Target, a bacterial stress-response A/B barrel domain-containing protein: MRYICALLLASLLAGCATTQTKQPPKENAMIVHSVFFKLKHDKGSPAETGFLEKAAGLASIPGVGNFQVLKETSPKNHFAFGLSMEFADQAAYDGYNNHPEHVAFVQDIWLNEVEDFQEIDYVPLVK

Starting nanobody, numbered sequentially along the chain: EVQLVESGGGLVQAGGSLRLSCVASGIITDSHQMAWYRQPPGNERDWVATILGVVTKYADSVKGRFTVSRDNAKNTLYLQMNSLEPEDTATYYCWDKYYRIWGQGTLVTVSS

Folding the sequences together gives this model.
């Protein structure tokens, strides 16, 4: 008898109401870092694949979350590829930017092989 | 349209220093790849330095002597030039890849 009552009480569930936040977690605002780019390399070339493989290596840098290498599927602009990643806060983002692996990637690969790009950083909109 | 305006050029003795400024009439950000180029008298325009975010890169001929930096709050790109040599004599140009625009240039003359 006690076990059934405990289960029903647990179903208070409340669960629902008590675990839902009435306010978004603004103080822990995640940063979404988005990059859209066009490479100097010919479409389908080994050099294009090589660049994308090197870009995927950035996922291992501490603080990088939800890292994706993306390919454009609908031709709405000139950027054939994208990178998407997330940081818990500005300190994590700054750590990524200054990380030796990131610095070397930009200095030795990105600056030589990217024809054009844009970056946009977001935080979740509150409301 | 955005414009870039260089300043800070002039006549300087070998071994001296100059700081060039490039002021944009629009917003610049860390996502703007910007660069300094120079054109020696009678020669082609040569790459000097590039900045993108926290990353800088330099031509071998200026590495260790020149420093590129940016103040986004002032929409300004800088080139600090130390230990100047006569071969550094050139018109120096600012370039912004995001806007795809050049400045008008500022003349640096290094005398012996």
């Amino acid at each position: 008898m006690r076990y059934i009552c405990a289960l029903l009480l647990a179903s208070l569930l409340a669960g629902c109401a008590t675990t839902q936040t009435k306010q978004p977690p603004k103080e822990n605002a995640m940063i979404v870092h988005s990059v859209f780019f066009k490479l100097k390399h010919d479409k389908g070339s080994p050099a294009e694949t090589g660049f994308l493989e090197k870009a995927a290596g950035l996922a291992s840098i501490p603080g990088v979350g939800n890292f994706q290498v993306l390919k454009e599927t609908s031709p709405k602009n000139h950027f054939a590829f994208g990178l998407s990643m997330e940081f818990a806060d500005q300190a994590a983002y700054d750590g990524y930017n200054n990380h030796p692996e990131h610095v070397a990637f930009v200095q030795d690969i990105w600056l030589n092989e990217v024809e054009d790009f844009q970056e946009i950083d977001y935080v979740p909109l509150v409301k | 349209e955005v414009q870039l305006v260089e300043s800070g050029g002039g006549l300087v003795q070998a071994g001296g220093s100059l700081r060039l400024s490039c002021v944009a009439s629009g917003i610049i950000t860390d996502s703007h790849q910007m660069a300094w180029y120079r054109q020696p008298p009678g020669n082609e325009r040569d790459w000097v330095a590039t900045i993108l975010g926290v990353v800088t890169k330099y031509a071998d001929s200026v590495k260790g002597r020149f420093t590129v930096s940016r103040d986004n709050a002032k929409n300004t790109l800088y080139l600090q030039m130390n230990s100047l040599e006569p071969e550094d004599t050139a018109t120096y140009y600012c370039w912004d890849k995001y806007y795809r625009i050049w400045g008008q240039g500022t003349l640096v003359t290094v005398s012996s």

All structures and binding effects described here came from computation rather than measurement.

## Step 1: G53H, Y98N and R100K

G53H replaced a CDR2 glycine that had no stable target contact. In CDR3, Y98N removed a ring resting on target Gln118, and R100K replaced an arginine salt-bridged to target Asp116. In predicted binding, the mutations made the nanobody superior to the starting design, and the variant became the current lead.

His53 packed against and hydrogen-bonded to target Glu119, Asn98 bonded to the backbone of target Phe117, and Lys100 kept the salt bridge. Binder Thr56 lost its backbone hydrogen bond to target Gln107. The new polar contacts probably helped, although no mutation could be credited alone.

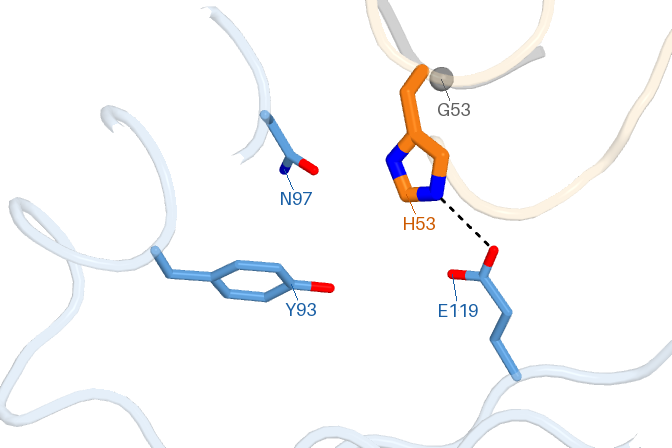
G53H near target Tyr93, Asn97 and Glu119, with the old residue gray, the new one orange and target residues blue. Each close-up shows one of several predicted models, with close polar atoms joined by dashes; some don't hold up in repeat predictions, and the text doesn't count them.

## Step 2: S31E, Q33N and N98I

S31E and Q33N altered CDR1, where Ser31 lay against target Glu119 and Gln33 against Leu111 and Phe117. N98I removed the amide bonded to the target's Phe117 backbone. The variant was predicted to bind far more weakly than the current lead and was discarded.

No reliable complex emerged. Repulsion between binder Glu31 and target Glu119 was plausible, but could not be separated from the other changes.

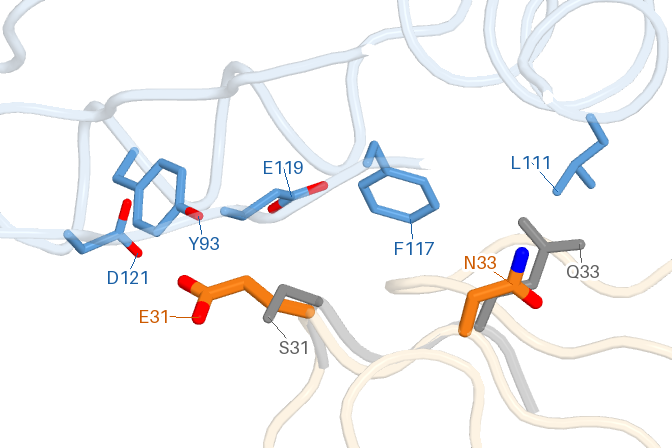
Q33N and S31E near target Leu111, Phe117 and Glu119.

## Step 3: V54G

V54G removed a CDR2 side chain that only grazed the target's Asn97, Asn98 and Val103. Introduced into the current lead, it produced a gain in modelled binding and was kept.

Gly54 made no lasting contact, but neighboring His53 now packed against and hydrogen-bonded to target Asn97. Binder Thr56 regained its bond to target Gln107, while binder Lys57 lost its bond to that residue's backbone. Glycine, being small and flexible, may have let the loop seat His53 better.

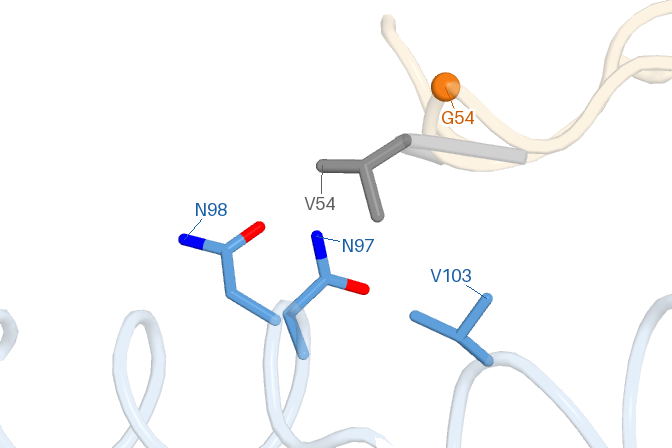
V54G near target Asn97, Asn98 and Val103.

## Step 4: K57M

K57M replaced a CDR2 lysine that lay against target Leu111 and hydrogen-bonded to Asn112. With it introduced, predicted affinity fell sharply, so lysine stayed.

Met57 preserved the packing but not the hydrogen bond. Methionine resembles lysine's nonpolar stem without the charged amine, suggesting that this part of the target helix called for a polar tip as well.

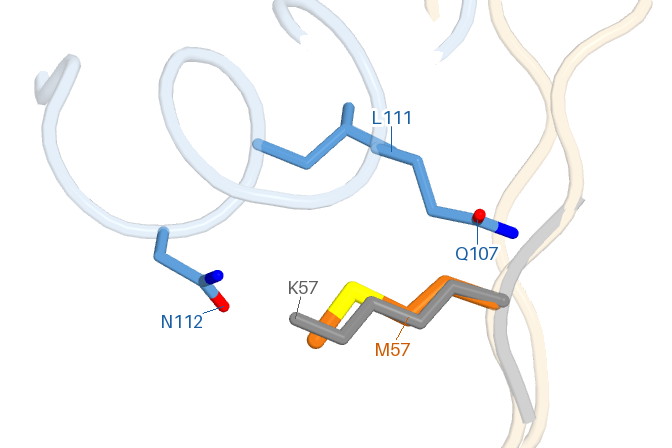
K57M near target Gln107, Leu111 and Asn112.

## Step 5: L52V and N98Y

L52V shortened a CDR2 leucine nestled against target Val106, Leu111 and Phe117. N98Y restored tyrosine where asparagine now only brushed Phe117. When both were applied, computed binding went down, and neither was kept.

Val52 reached only Leu111, and Tyr98 found no stable partner, although binder Lys57 recovered its bond to the target's Gln107 backbone. Reduced coverage of the hydrophobic patch was a likely cause, but the tyrosine may also have contributed.

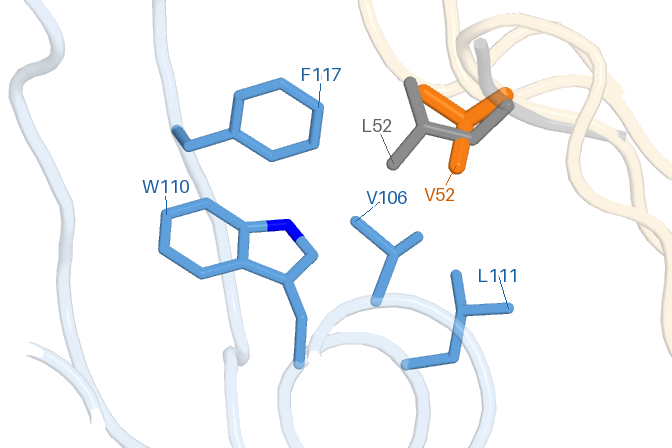
L52V near target Val106, Trp110, Leu111 and Phe117.

## Step 6: H53N and K100R

H53N replaced the histidine bonded to target Asn97 and Glu119, and K100R exchanged the lysine paired with target Asp116. In the model, the pair appeared to compromise binding severely and was dropped.

The variant could not be placed with confidence. Because arginine had formed the Asp116 salt bridge in the starting design, loss of the histidine ring was the likelier, though unproven, cause.

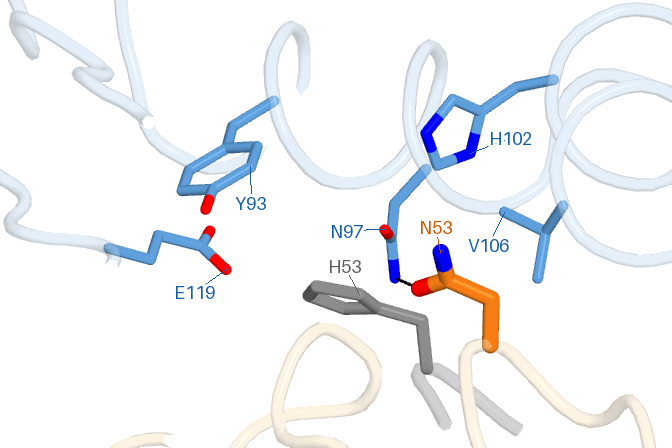
H53N near target Asn97, His102 and Glu119.

## Step 7: L52G and H53V

L52G removed the side chain covering target Val106, Leu111 and Phe117, while H53V removed the ring bonded to Asn97 and Glu119. In predicted binding, they made the nanobody far inferior to the current lead, which stood.

No dependable binding mode was found. Giving up hydrophobic packing and hydrogen bonding together presumably left CDR2 poorly anchored.

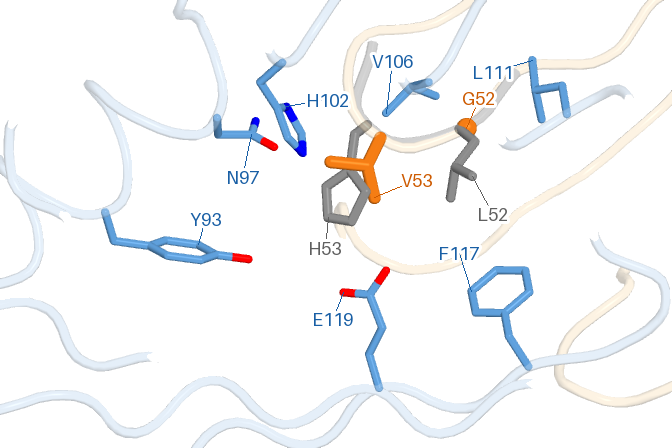
H53V and L52G, overlaid on the earlier design's pose, near target Asn97, Val106, Leu111, Phe117 and Glu119.

## Step 8: S31G and H32N

In CDR1, S31G removed a serine resting on target Glu119, and H32N replaced a histidine with no consistent contact. The variant was predicted to bind more strongly than the current lead and replaced it.

Gly31 only skimmed target Phe117 and Glu119, and Asn32 had no stable partner. Binder Asn98, however, now packed against Phe117, hydrogen-bonded to its backbone, and bonded through its own backbone to target Gln118. Binder Thr56 again lost its Gln107 bond. A less bulky CDR1 may have let CDR3 settle against the target strand, though neither mutation was tested alone.

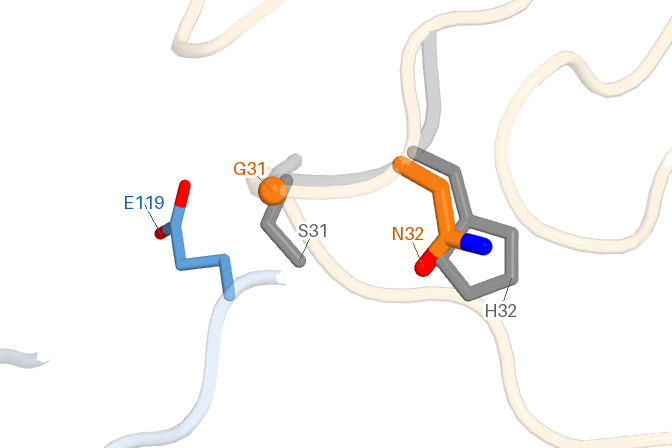
S31G and H32N near target Glu119.

## Step 9: V55G

V55G removed a CDR2 valine seated against the target's helical Val103, Val106 and Gln107. Introduced into the current lead, it produced a large loss in predicted binding and was rejected.

Gly55 made only glancing contact with those residues and Leu111, and binder Asn98 lost its hold on target Phe117 and Gln118. Valine's nonpolar bulk therefore seemed to support both local packing and the placement of CDR3.

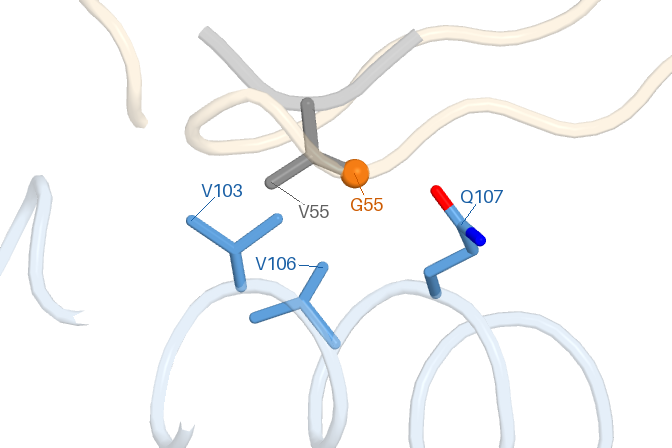
V55G near target Val103, Val106 and Gln107.

## Step 10: H53L

H53L replaced the histidine that now lay against target Asn97 and His102 and hydrogen-bonded to Glu119. With leucine introduced, modelled affinity fell steeply, and histidine was retained.

Leu53 touched only Asn97. Binder Leu52 lost target Phe117, Val55 lost target Val103, and Asn98 lost its bond to the Phe117 backbone. New contacts, including hydrogen bonds from binder Gln33 to target Trp110 and binder Asn98 to target Glu119, evidently did not compensate. This polar site probably favored histidine's combination of a flat ring and hydrogen-bonding nitrogens.

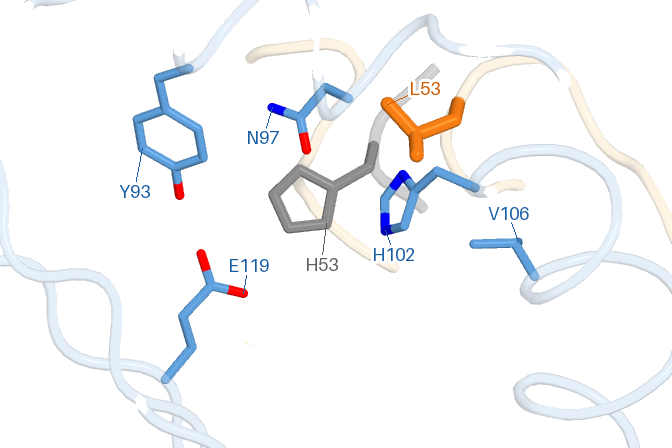
H53L near target Asn97, His102 and Glu119.

## Step 11: H53N, K97N and N98R

H53N changed the partner of target Asn97, His102 and Glu119. K97N replaced a CDR3 lysine bonded to the target's Glu115 backbone, and N98R replaced the asparagine holding Phe117 and Gln118. When all were applied, predicted binding went down greatly, and the lead was unchanged.

The model gave no trustworthy arrangement, so contacts could not explain the loss or assign it to one mutation.

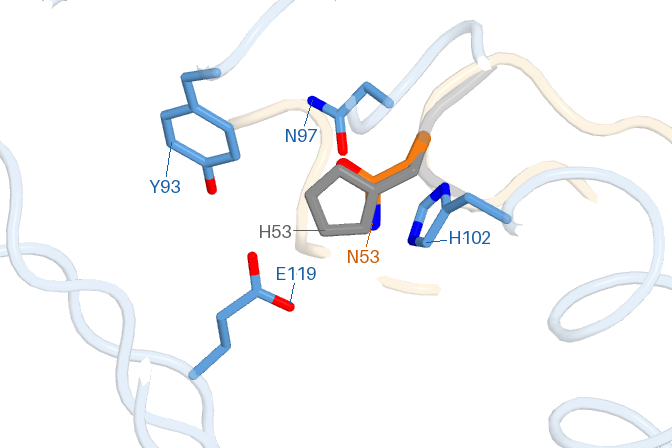
H53N, overlaid on the earlier design's pose, near target Asn97, His102 and Glu119.

## Step 12: T56L

T56L replaced a CDR2 threonine that no longer made steady contact with the target. The mutation appeared roughly neutral for computed binding and was not carried forward.

Leu56 did not engage the target either. The position's earlier hydrogen bond had used its backbone, consistent with a side chain that mattered little.

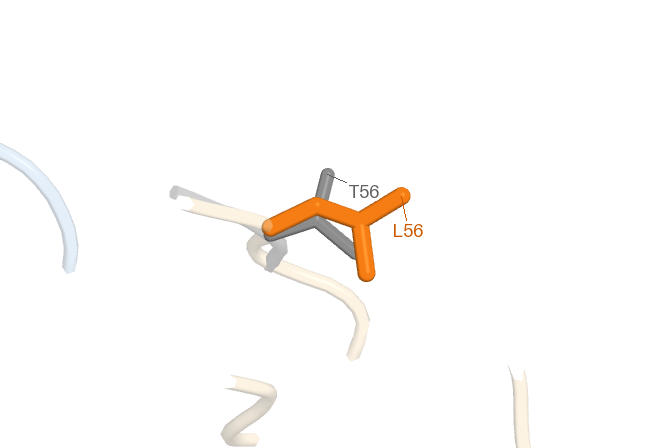
T56L, with no target residue near enough to be drawn.

## Step 13: Q33F and T50V

Q33F replaced the glutamine lying against target Leu111 and Phe117, and T50V changed a CDR2 threonine that lightly touched Leu111. In predicted binding, the pair left the nanobody far inferior to the current lead and was discarded.

The bound geometry was uncertain. A rigid phenyl ring may have crowded the patch despite matching its hydrophobic character, but an effect of Val50 could not be excluded.

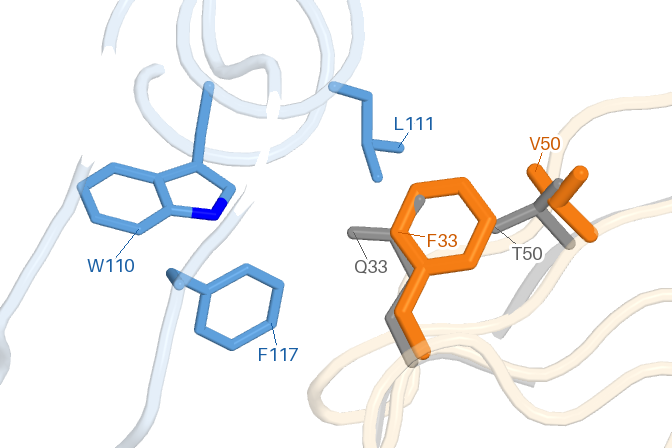
Q33F and T50V near target Trp110, Leu111 and Phe117.

## Step 14: K100V

K100V removed the CDR3 charge paired with target Asp116. The variant was predicted to bind more weakly than the current lead, so lysine remained.

Val100 had no stable target contact, while binder Leu52 gained packing against target Trp110. The lost salt bridge, which both lysine and arginine had supplied, probably accounted for the decline.

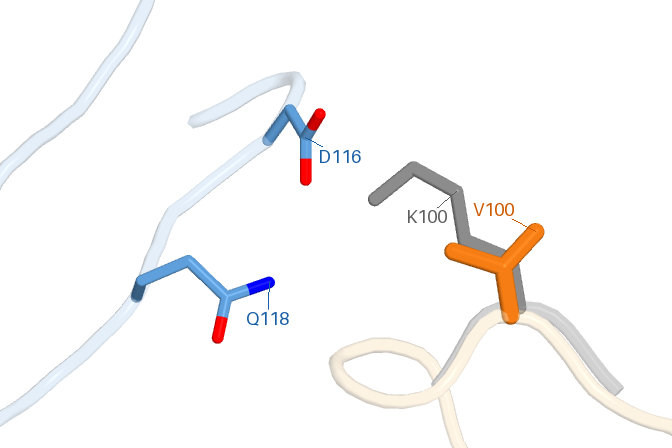
K100V near target Asp116 and Gln118.

## Step 15: V55P and N98D

V55P replaced the valine against target Val103, Val106 and Gln107, and N98D replaced the asparagine bonded to Phe117 and Gln118. Introduced into the current lead, they produced a large loss in modelled binding and were rejected.

No convincing complex was obtained. Proline may have distorted CDR2, while aspartate lacked the amide's hydrogen-bond donor and may have been repelled by the acidic target strand.

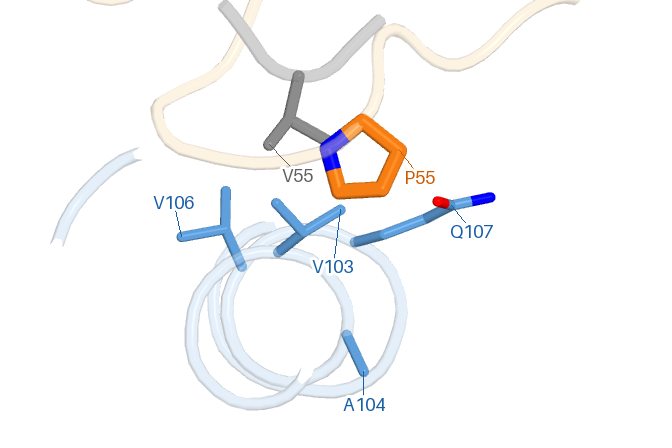
V55P, overlaid on the earlier design's pose, near target Val103, Val106 and Gln107.

## Step 16: K97D

K97D reversed the charge of the lysine bonded to the target's Glu115 backbone. With it introduced, predicted affinity fell sharply, and the lead stood.

The variant's placement was unresolved. Aspartate could not donate the same hydrogen bond, and its charge was probably unfavorable near target Glu115 and Asp116.

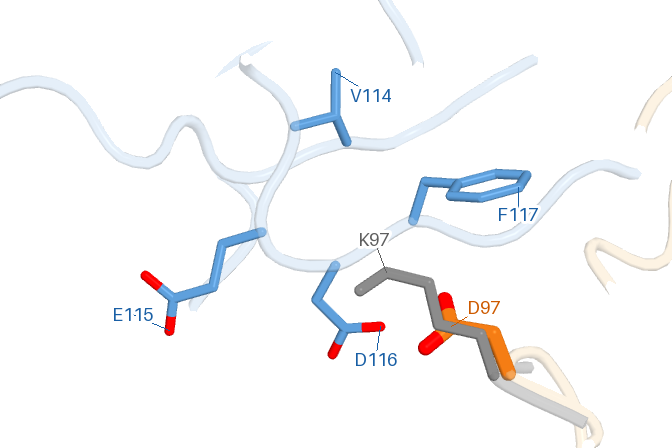
K97D, overlaid on the earlier design's pose, near target Val114, Glu115, Asp116 and Phe117.

## Step 17: G31M

G31M added a long side chain where glycine had just grazed target Phe117 and Glu119. When it was applied, computed binding went down steeply, and glycine was kept.

Met31 found no steady partner, and the interface shifted. Binder Gln33 left target Leu111 and bonded to Glu119. Binder Lys97 traded its Glu115 bond for a salt bridge to target Asp116 and a bond to the Phe117 backbone, which binder Asn98 released. Methionine's bulk probably forced a less favorable fit.

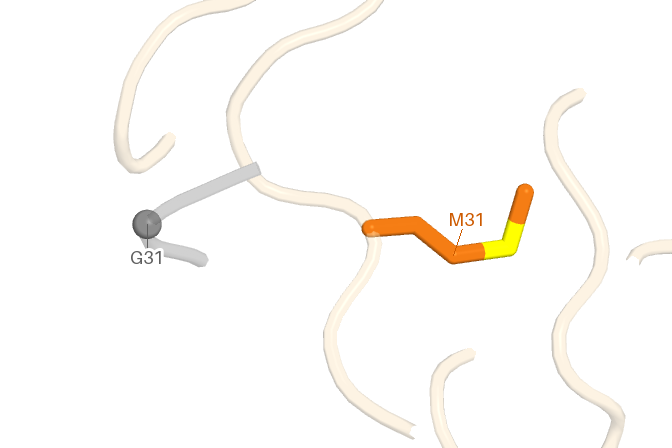
G31M, with the old binder overlaid on the new pose and no target residue near enough to be drawn.

## Step 18: T50D, L52Q and K57Y

T50D changed the threonine brushing target Leu111, and L52Q the leucine covering Val106, Leu111 and Phe117. K57Y replaced the lysine that lay on Leu111 and bonded to Asn112 and the Gln107 backbone. In the model, the combination appeared to compromise binding severely and was dropped.

No reliable pose resulted. Placing charged and polar groups at the hydrophobic patch while removing the lysine's amine was a plausible cause, but the individual effects were unresolved.

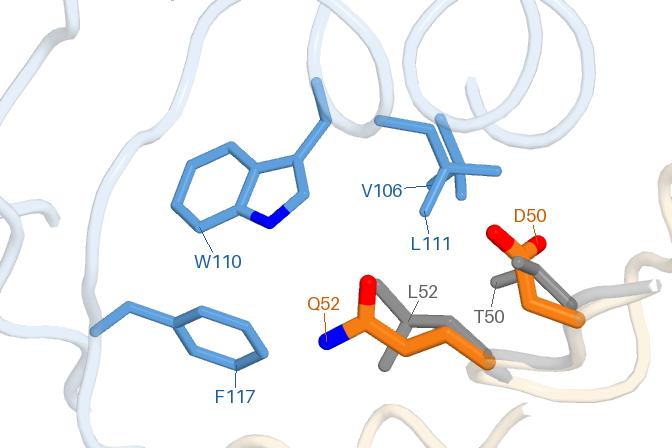
L52Q and T50D, overlaid on the earlier design's pose, near target Val106, Leu111 and Phe117.

## Final design and target preferences

The best design, reached in step 8, carried S31G, H32N, G53H, V54G, Y98N and R100K. It was predicted to bind far better than the starting nanobody, with a confidently modelled interface.

Final sequence: EVQLVESGGGLVQAGGSLRLSCVASGIITDGNQMAWYRQPPGNERDWVATILHGVTKYADSVKGRFTVSRDNAKNTLYLQMNSLEPEDTATYYCWDKNYKIWGQGTLVTVSS

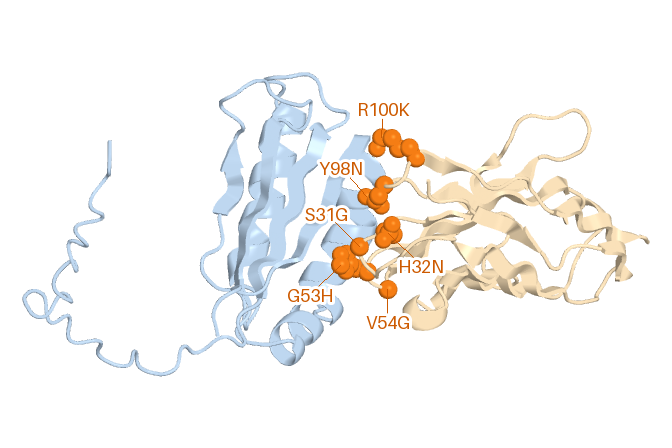
The final complex, with the target pale blue, the binder pale orange and side chains differing from the start as orange spheres.

The predictions favored a hydrophobic center bordered by polar contacts. At the center, binder Leu52 and Val55 supplied aliphatic bulk against target Val103, Val106, Leu111 and Phe117, with binder Gln33 packing alongside. At the border, the preferred residues were histidine at position 53, bonding to target Glu119, and lysine at 57, reaching target Asn112 and the Gln107 backbone. The acidic target strand from Glu115 to Glu119 was best matched by positive side chains at binder positions 97 and 100 and a neutral, hydrogen-bonding asparagine at 98. Glycine suited positions 31 and 54, apparently by helping other residues engage, while position 56 tolerated leucine.

Single mutations argued against bulk at 31, loss of the side chain at 55, nonpolar replacements at 53, 57 or 100, and negative charge at 97. Less certainly, because they were tested only in combinations, the predictions also disfavored a smaller or polar residue at 52 and replacement of Gln33.